Engineer: The target is a Burkholderiales protein of the membrane-bound lysozyme-inhibitor of c-type lysozyme family: MKASLISAACLAVAAPFATAQNKPATKPAAPAAEVTLVCEAVYLPARTTWTRTVGIAYDKKRVRAVQIDGVPVYTFAIQETMILTAVDNERIQIDTAAQTWSSDFRGQATAQGRCERQ

The starting design is an antibody Fv: VH: QVQLVQSGAEVKKPGASVKVSCKAFGYNFIYNQMHWVRQAPGQGLEWVGWIQPVTGTTKYAQKFQGRVTMTRDTSISTAYMELSRLRSDDTAVYYCARARIPDPGIKFDVWGQGTMVTVSS VL: DIQMTQSPSSVSASVGDRVTIACRASQDIYKTLNWYQQRPGKAPQLLIYAASFLKSGVPSRFSGSGSGTDFTLTINSLQPEDFATYYCQQNFDDPFTFGGGTKLEIK

Structure prediction before any mutation:
């Protein structure tokens, strides 16, 4: 199971926790996304475009699970309409209301993009 | 072990089309761009285009626009490049190469073995 | 399109020599430059990315430097396996263009 999240480890969250719980001894299947955002992110200083996919599952109105590019992220924070998480060396912010992606690779690159709900 | 395995060599006549396949092993195919690069005999490397397998979105170098089509079949982790209206100067080795997500600043860290396409009358 | 100009187009050198290969971009590409090695009859292999970072497993006799428009690949103390063609590539903007190549031949 990937647990590659660092920037979300500071869980001072205003939003309720809907994190996937480990462990019974077997790993559970990742929840199917109820909402999918497909984001076209432009990375700088290079001007390359990259498609990023965000899967979001809800328990009632709370975000229960998040996937980035089909991979569950088990550490994320919710601040109002924002999902804050990280995968590997990339820190990621998704604004679900504005439908935007922003991210950075800790000084090596930054990305901005717009997302479309699927 | 990450690997890209391409279809075998092709001999074609001018005006025909060719479709080269590239099967991916050992990584999550749909979330990484697949690029195509060609090399004419004795010549340098030329970028042809890419496909994002998750969406099927493509981008092609301008000189190939209208003649190249890149597709994929996600159920078998395979990318395809089809080049139509072939001419003798399309004779080249065609490579597929993975660009790894989320690594901005495209780097082709895994290459297929190449597919020789010969166009002769 | 961003043009990448490599020089020299070929170089003859002996085992143990130090060789430098230049690559110039037609516009500022910051550090978004890769170097590839291609042995005869083989696919290219990534050597250096982001101008100066060695891919895992690449010998330390290889180094890259530069930013902006001017970049250099250096091979210190050439070995027999280093006789190949070397390509720079910008990864700043598509089309992701390559330099014309530098063929390194044994003298």

How does it sit?

Analyst: Every structure and binding effect here is computed rather than measured. Numbering runs sequentially along each chain. VH lies along a target strand, with Ala99, Ile101 and Ile106 around target Trp50, Gln52 and Val54 against target Thr51, and Gln33 hydrogen-bonded to the backbone of target Thr49. VL covers the adjoining target loop, Pro45 to Arg47. Each mutant is compared with the template, the best design so far.

Engineer: What do VH T55K and VL Y30S do to affinity?

Analyst: Nothing meaningful; predicted affinity holds steady. VH Thr55 only grazes target Val38 and Thr51, whereas the longer lysine forms a salt bridge with target Glu40. VL Ser30 meets target Pro45 as the tyrosine does, but VL Phe92 loses its packing against target Arg47. Gains and losses may cancel, and the template stays.

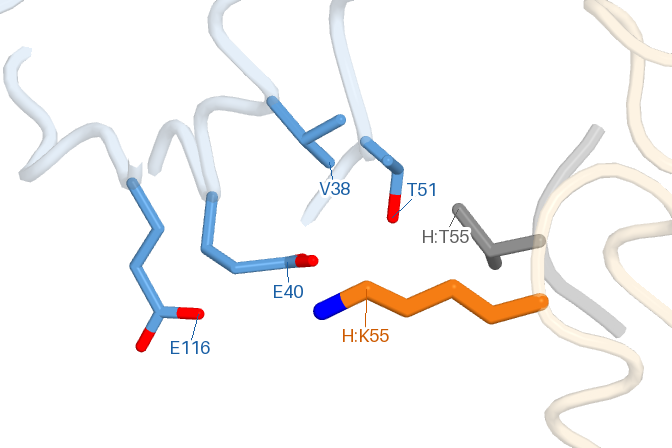
VH T55K, with the old side chain gray, the new one orange, and target Val38, Glu40, Thr51 and Glu116 blue. Dashes in these pictures mark polar contacts in a single prediction; a bond that most other predictions lack is treated as absent in the text.

Engineer: I'm thinking about VH Y31W with VH I101V. Worth it?

Analyst: Probably not; binding is predicted to fall sharply. In the template, VH Tyr31 rests against target Asp69 and Gly70, and VH Ile101 against target Trp50. The mutant cannot be placed reliably, so its contacts are unknown. A bulkier ring or a shorter aliphatic side chain could each spoil the fit.

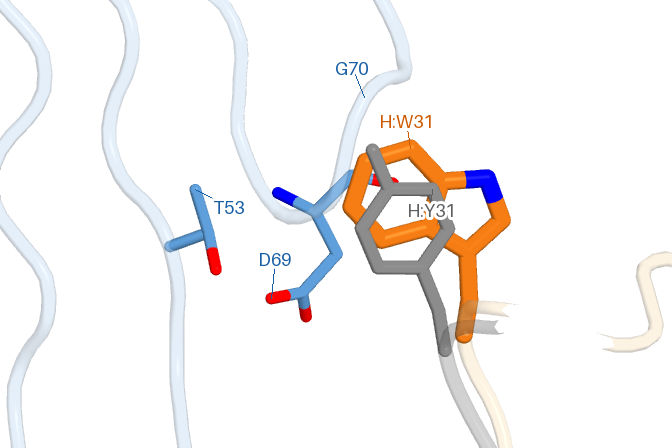
VH Y31W laid onto the template's pose, with target Thr53, Asp69 and Gly70.

Engineer: Would VH Q52L with VL D93E hurt how the binder sticks?

Analyst: Yes, the pair is predicted to hurt. VH Gln52 lies against target Thr51, and VL Asp93 forms a salt bridge with target Arg47. Leucine removes a polar amide, while glutamate holds the charge farther out. Either might matter, but the mutant's pose is too uncertain to say.

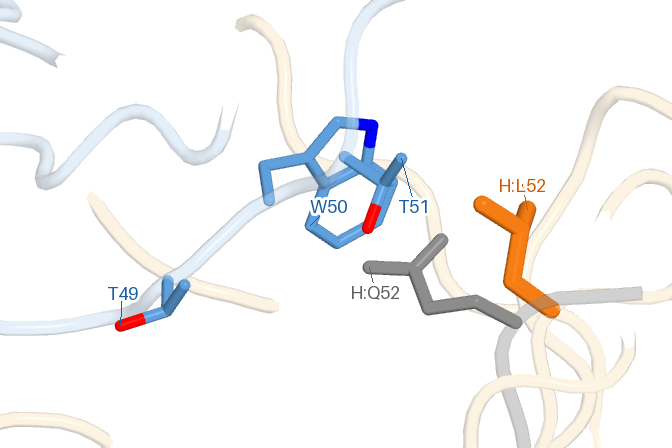
VH Q52L laid onto the template's pose, with target Thr49, Trp50 and Thr51.

Engineer: Should the VL F92N mutant bind worse than the template?

Analyst: No, it should bind about the same. VL Phe92 touches target Pro45, Ala46 and Arg47, and shares a backbone hydrogen bond with that arginine. Asparagine keeps only the contact with target Ala46, so the others appear dispensable here.

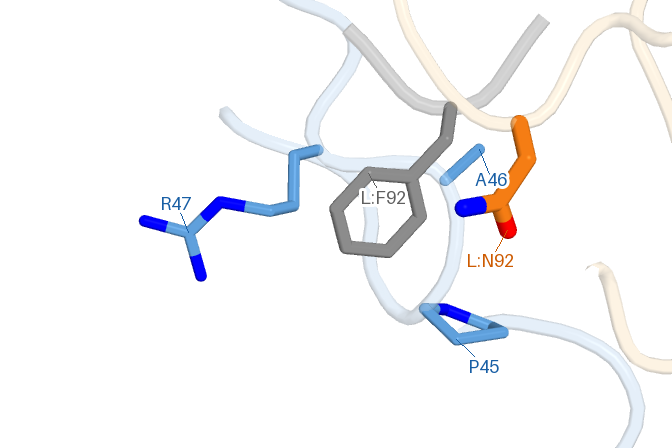
VL F92N beside target Pro45, Ala46 and Arg47.

Engineer: Would dropping VL F92Y from the panel mean missing a better binder?

Analyst: Yes, keep it; it is predicted to bind better and becomes the template. Tyrosine keeps phenylalanine's contacts with target Pro45, Ala46 and Arg47, including the backbone hydrogen bond. Its hydroxyl might suit the loop's polar backbone, but the unchanged contacts don't explain the gain.

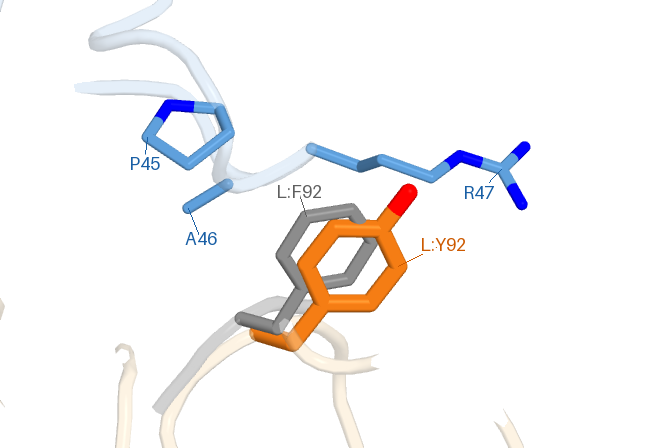
VL F92Y beside target Pro45, Ala46 and Arg47.

Engineer: What do VH I101K and VL N91T do to affinity?

Analyst: They raise predicted affinity, and both join the template. VH Ile101 contacts target Tyr43, Trp50 and Arg52. Lysine keeps the latter two and adds a salt bridge to target Glu90, which may outweigh the like charge of target Arg52 nearby. VH Pro104 also gains contact with target Gln108, while VL residue 91 only brushes target Ala46 either way. Neither mutation can take the credit alone.

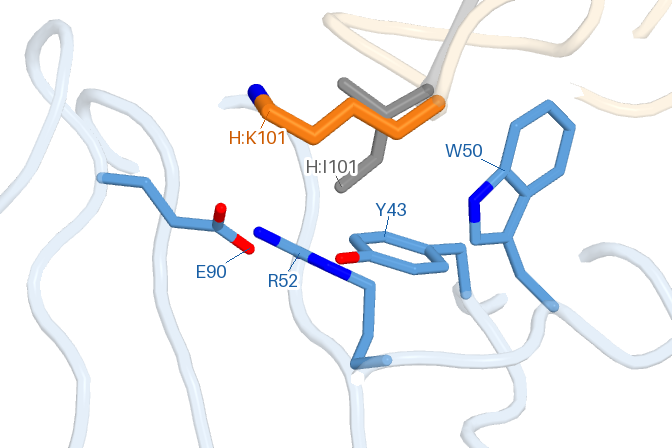
VH I101K among target Tyr43, Trp50, Arg52 and Glu90.

Engineer: Is VH N32S with VL Y30F worth it?

Analyst: Not for binding; no change is expected. VH Asn32 skims target Trp50, and serine has no consistent contact. VL Phe30 keeps a ring against target Pro45, suggesting the hydroxyl matters little. VL Asp94 picks up target Thr48 without evident benefit.

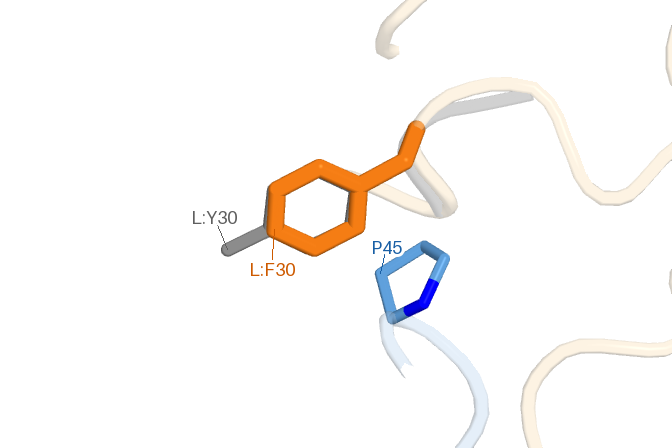
VL Y30F beside target Pro45.

Engineer: Would VH W50Y with VH P102I hurt binding?

Analyst: Yes, it's predicted to hurt badly. VH Trp50 lightly touches target Thr48 and Thr49, and tyrosine grazes only the latter. VH Pro102 nestles against target Tyr43 and Trp50, whereas isoleucine holds neither. VH Lys101 gains target Tyr43, but VH Pro104 loses target Gln108. Losing proline's fit against the aromatic rings is a plausible cause, though the other mutation may contribute.

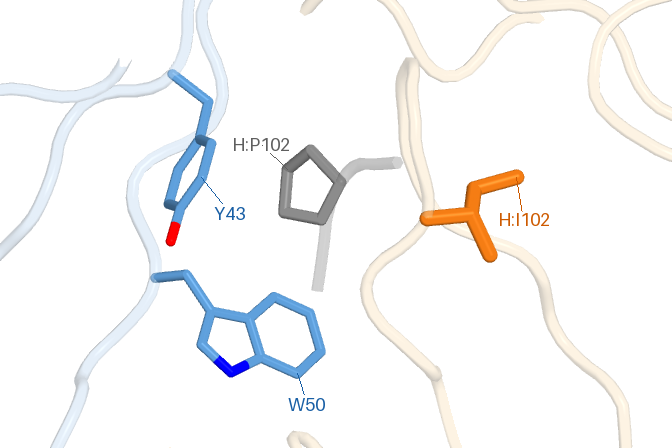
VH P102I beside target Tyr43 and Trp50.

Engineer: Should the VL Y92F mutant bind worse than the template?

Analyst: No, about the same is predicted. Both rings meet target Pro45, Ala46 and Arg47, with the backbone hydrogen bond intact. Tyrosine's earlier advantage doesn't show in this background, and the contacts don't say why. The template keeps VL Tyr92.

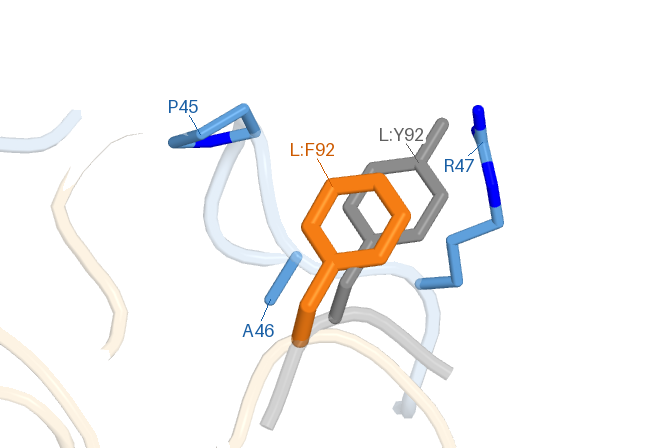
VL Y92F beside target Pro45, Ala46 and Arg47.

Engineer: If I drop VH R100V, do I miss a better binder?

Analyst: No, it should bind about the same. Arginine and valine both make only glancing contact with target Trp50, so neither length nor charge seems important here.

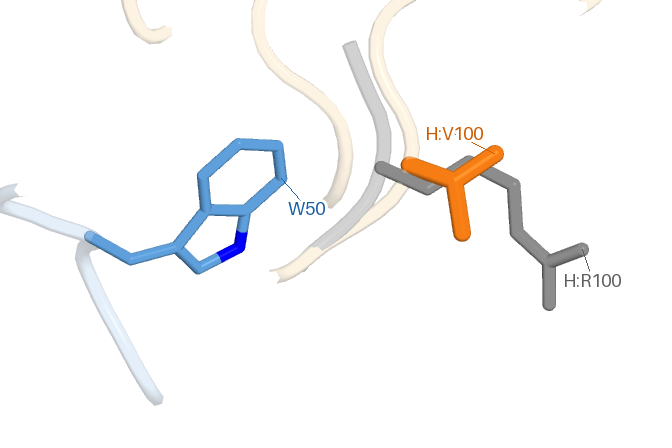
VH R100V near target Trp50.

Engineer: What does VL Y92L do to affinity?

Analyst: Nothing meaningful is predicted. Leucine gives up target Ala46 but retains target Pro45 and Arg47, along with the backbone hydrogen bond. An aromatic ring appears optional at this position.

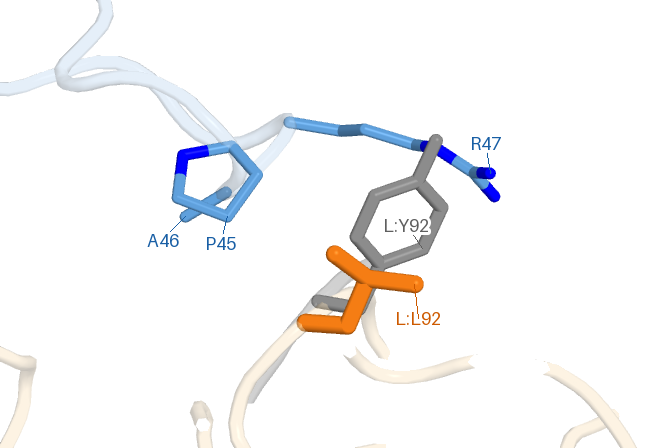
VL Y92L beside target Pro45, Ala46 and Arg47.

Engineer: I'm thinking about VL T32Y. Worth it?

Analyst: Probably, yes. A gain in binding is predicted, and this becomes the template. Threonine hardly reaches target Pro45 and Ala46, while tyrosine lies against both, probably filling space beside the loop. Elsewhere, VH Gln52 gains a hydrogen bond to the backbone of target Thr51, and VH Thr55 settles against that residue. VH Lys101 leaves its packing with target Arg52 and switches its salt bridge from target Glu90 to Asp88, and VH Pro104 loses target Gln108. The benefit may therefore be partly indirect.

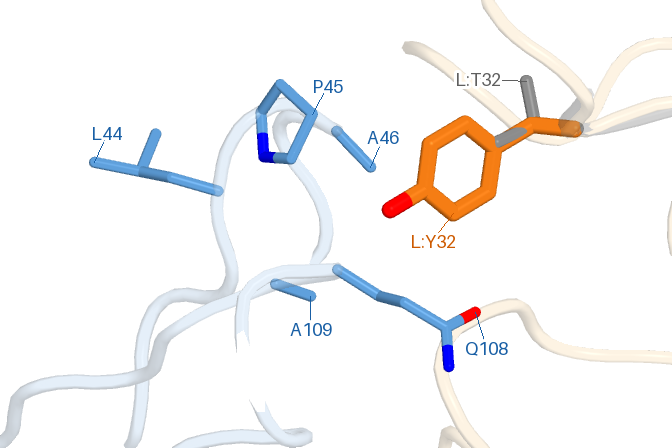
VL T32Y, with the old binder laid onto the new pose, near target Leu44, Pro45, Ala46, Gln108 and Ala109.

Engineer: Would VH R100H hurt how the binder sticks?

Analyst: No, no real effect is expected. Histidine, like arginine, stays at the fringe of target Trp50. VH Thr55 loses its contact with target Thr51, apparently at little cost.

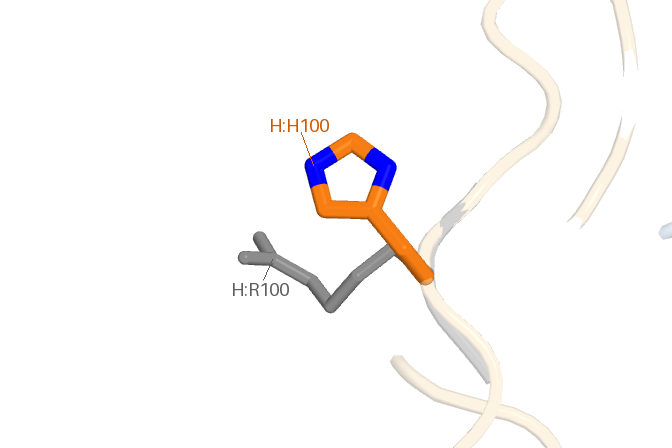
VH R100H, with the old binder laid onto the new pose and no target residue close enough to draw.

Engineer: Should VH R100Y with VL Y32H bind worse than the template?

Analyst: Yes, it is predicted to bind far worse. VH Tyr100 only brushes target Trp50, as arginine does, and also grazes target Asp88. VL His32 keeps target Ala46 but loses Pro45. VH Ile106 gains target Thr48, while VH Pro104 loses target Ala109. The smaller, more polar histidine may cover the loop poorly. VH position 100 tolerates valine and histidine, but that doesn't clear tyrosine there.

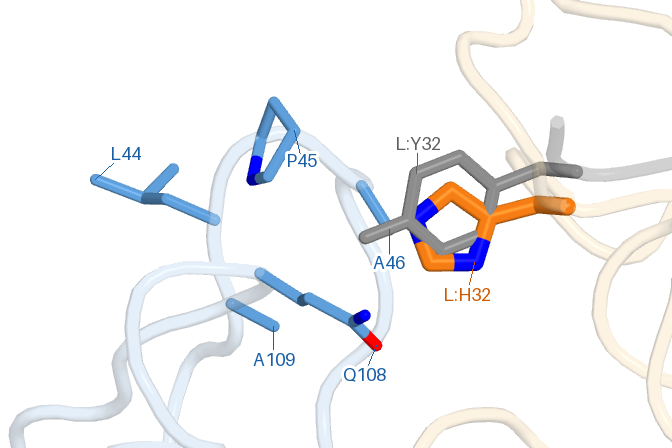
VL Y32H near target Leu44, Pro45, Ala46, Gln108 and Ala109.

Engineer: Would dropping VH P102W mean missing a better binder?

Analyst: No, drop it; predicted binding declines steeply. Tryptophan loses proline's contacts with target Tyr43 and Trp50, and the pose shifts. VH Lys101 gains target Tyr43 but loses its salt bridge to target Asp88, VH Ala99 leaves target Trp50, and VH Thr55 leaves target Thr51. Proline's compact ring probably both fits this surface and holds CDR-H3 in shape.

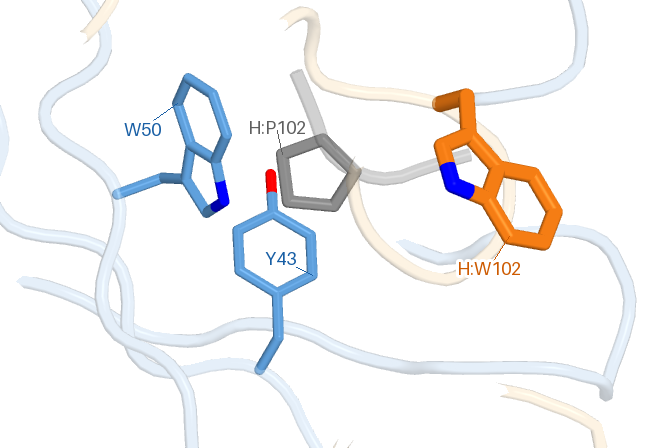
VH P102W beside target Tyr43 and Trp50.

Engineer: What does VH Q52L alone do to affinity?

Analyst: It lowers predicted affinity greatly. Leucine still touches target Thr51 but cannot make glutamine's hydrogen bond to its backbone. VH Val54 and Thr55 also lose that residue, and VL Phe96 loses target Thr48. The amide likely anchors CDR-H2 against the strand.

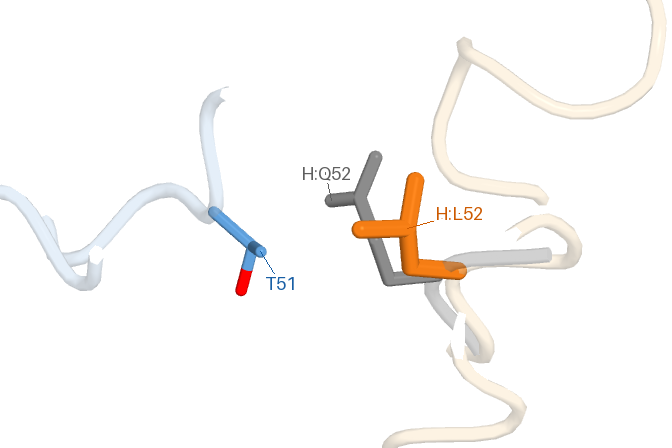
VH Q52L, with the old binder laid onto the new pose, beside target Thr51.

Engineer: Which design ranks best overall?

Analyst: The one carrying VH I101K with VL T32Y, N91T and F92Y. It is predicted to bind far better than the start, and its interface is modelled with confidence.

Its sequence is: VH: QVQLVQSGAEVKKPGASVKVSCKAFGYNFIYNQMHWVRQAPGQGLEWVGWIQPVTGTTKYAQKFQGRVTMTRDTSISTAYMELSRLRSDDTAVYYCARARKPDPGIKFDVWGQGTMVTVSS VL: DIQMTQSPSSVSASVGDRVTIACRASQDIYKYLNWYQQRPGKAPQLLIYAASFLKSGVPSRFSGSGSGTDFTLTINSLQPEDFATYYCQQTYDDPFTFGGGTKLEIK

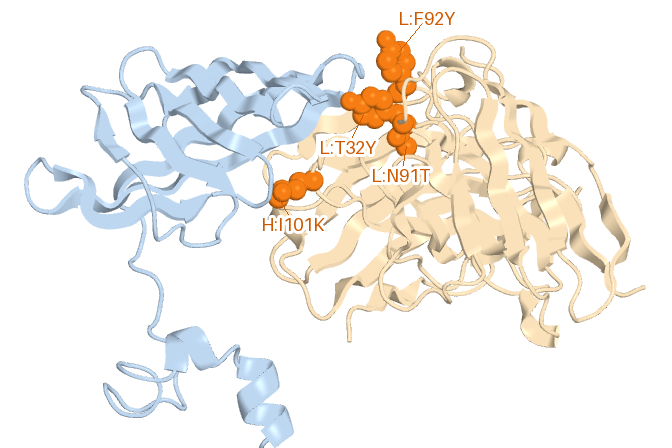
The whole final complex, with the target pale blue, the binder pale orange, and side chains that differ from the start as orange spheres.

Engineer: So what does this target want from a binder?

Analyst: The predictions favor polar side chains that hydrogen-bond to the strand's backbone, as VH Gln33 does at target Thr49 and VH Gln52 at target Thr51. Around target Trp50 they favor a close fit from VH Ala99, Lys101, Ile106 and Pro102, with the proline also meeting target Tyr43. VH Lys101 offers both a hydrocarbon stem and a charge for target Asp88, though its gain is seen only alongside VL N91T.

At target Pro45 and Ala46, they favor a large ring from VL Tyr32. VL Tyr92 hydrogen-bonds to the backbone of target Pro45 in the final model, but that position is permissive, and VH position 100 also accepts some variety. The predictions argue against leucine at VH 52 and bulky replacements for VH Pro102, and, less certainly, against histidine at VL 32.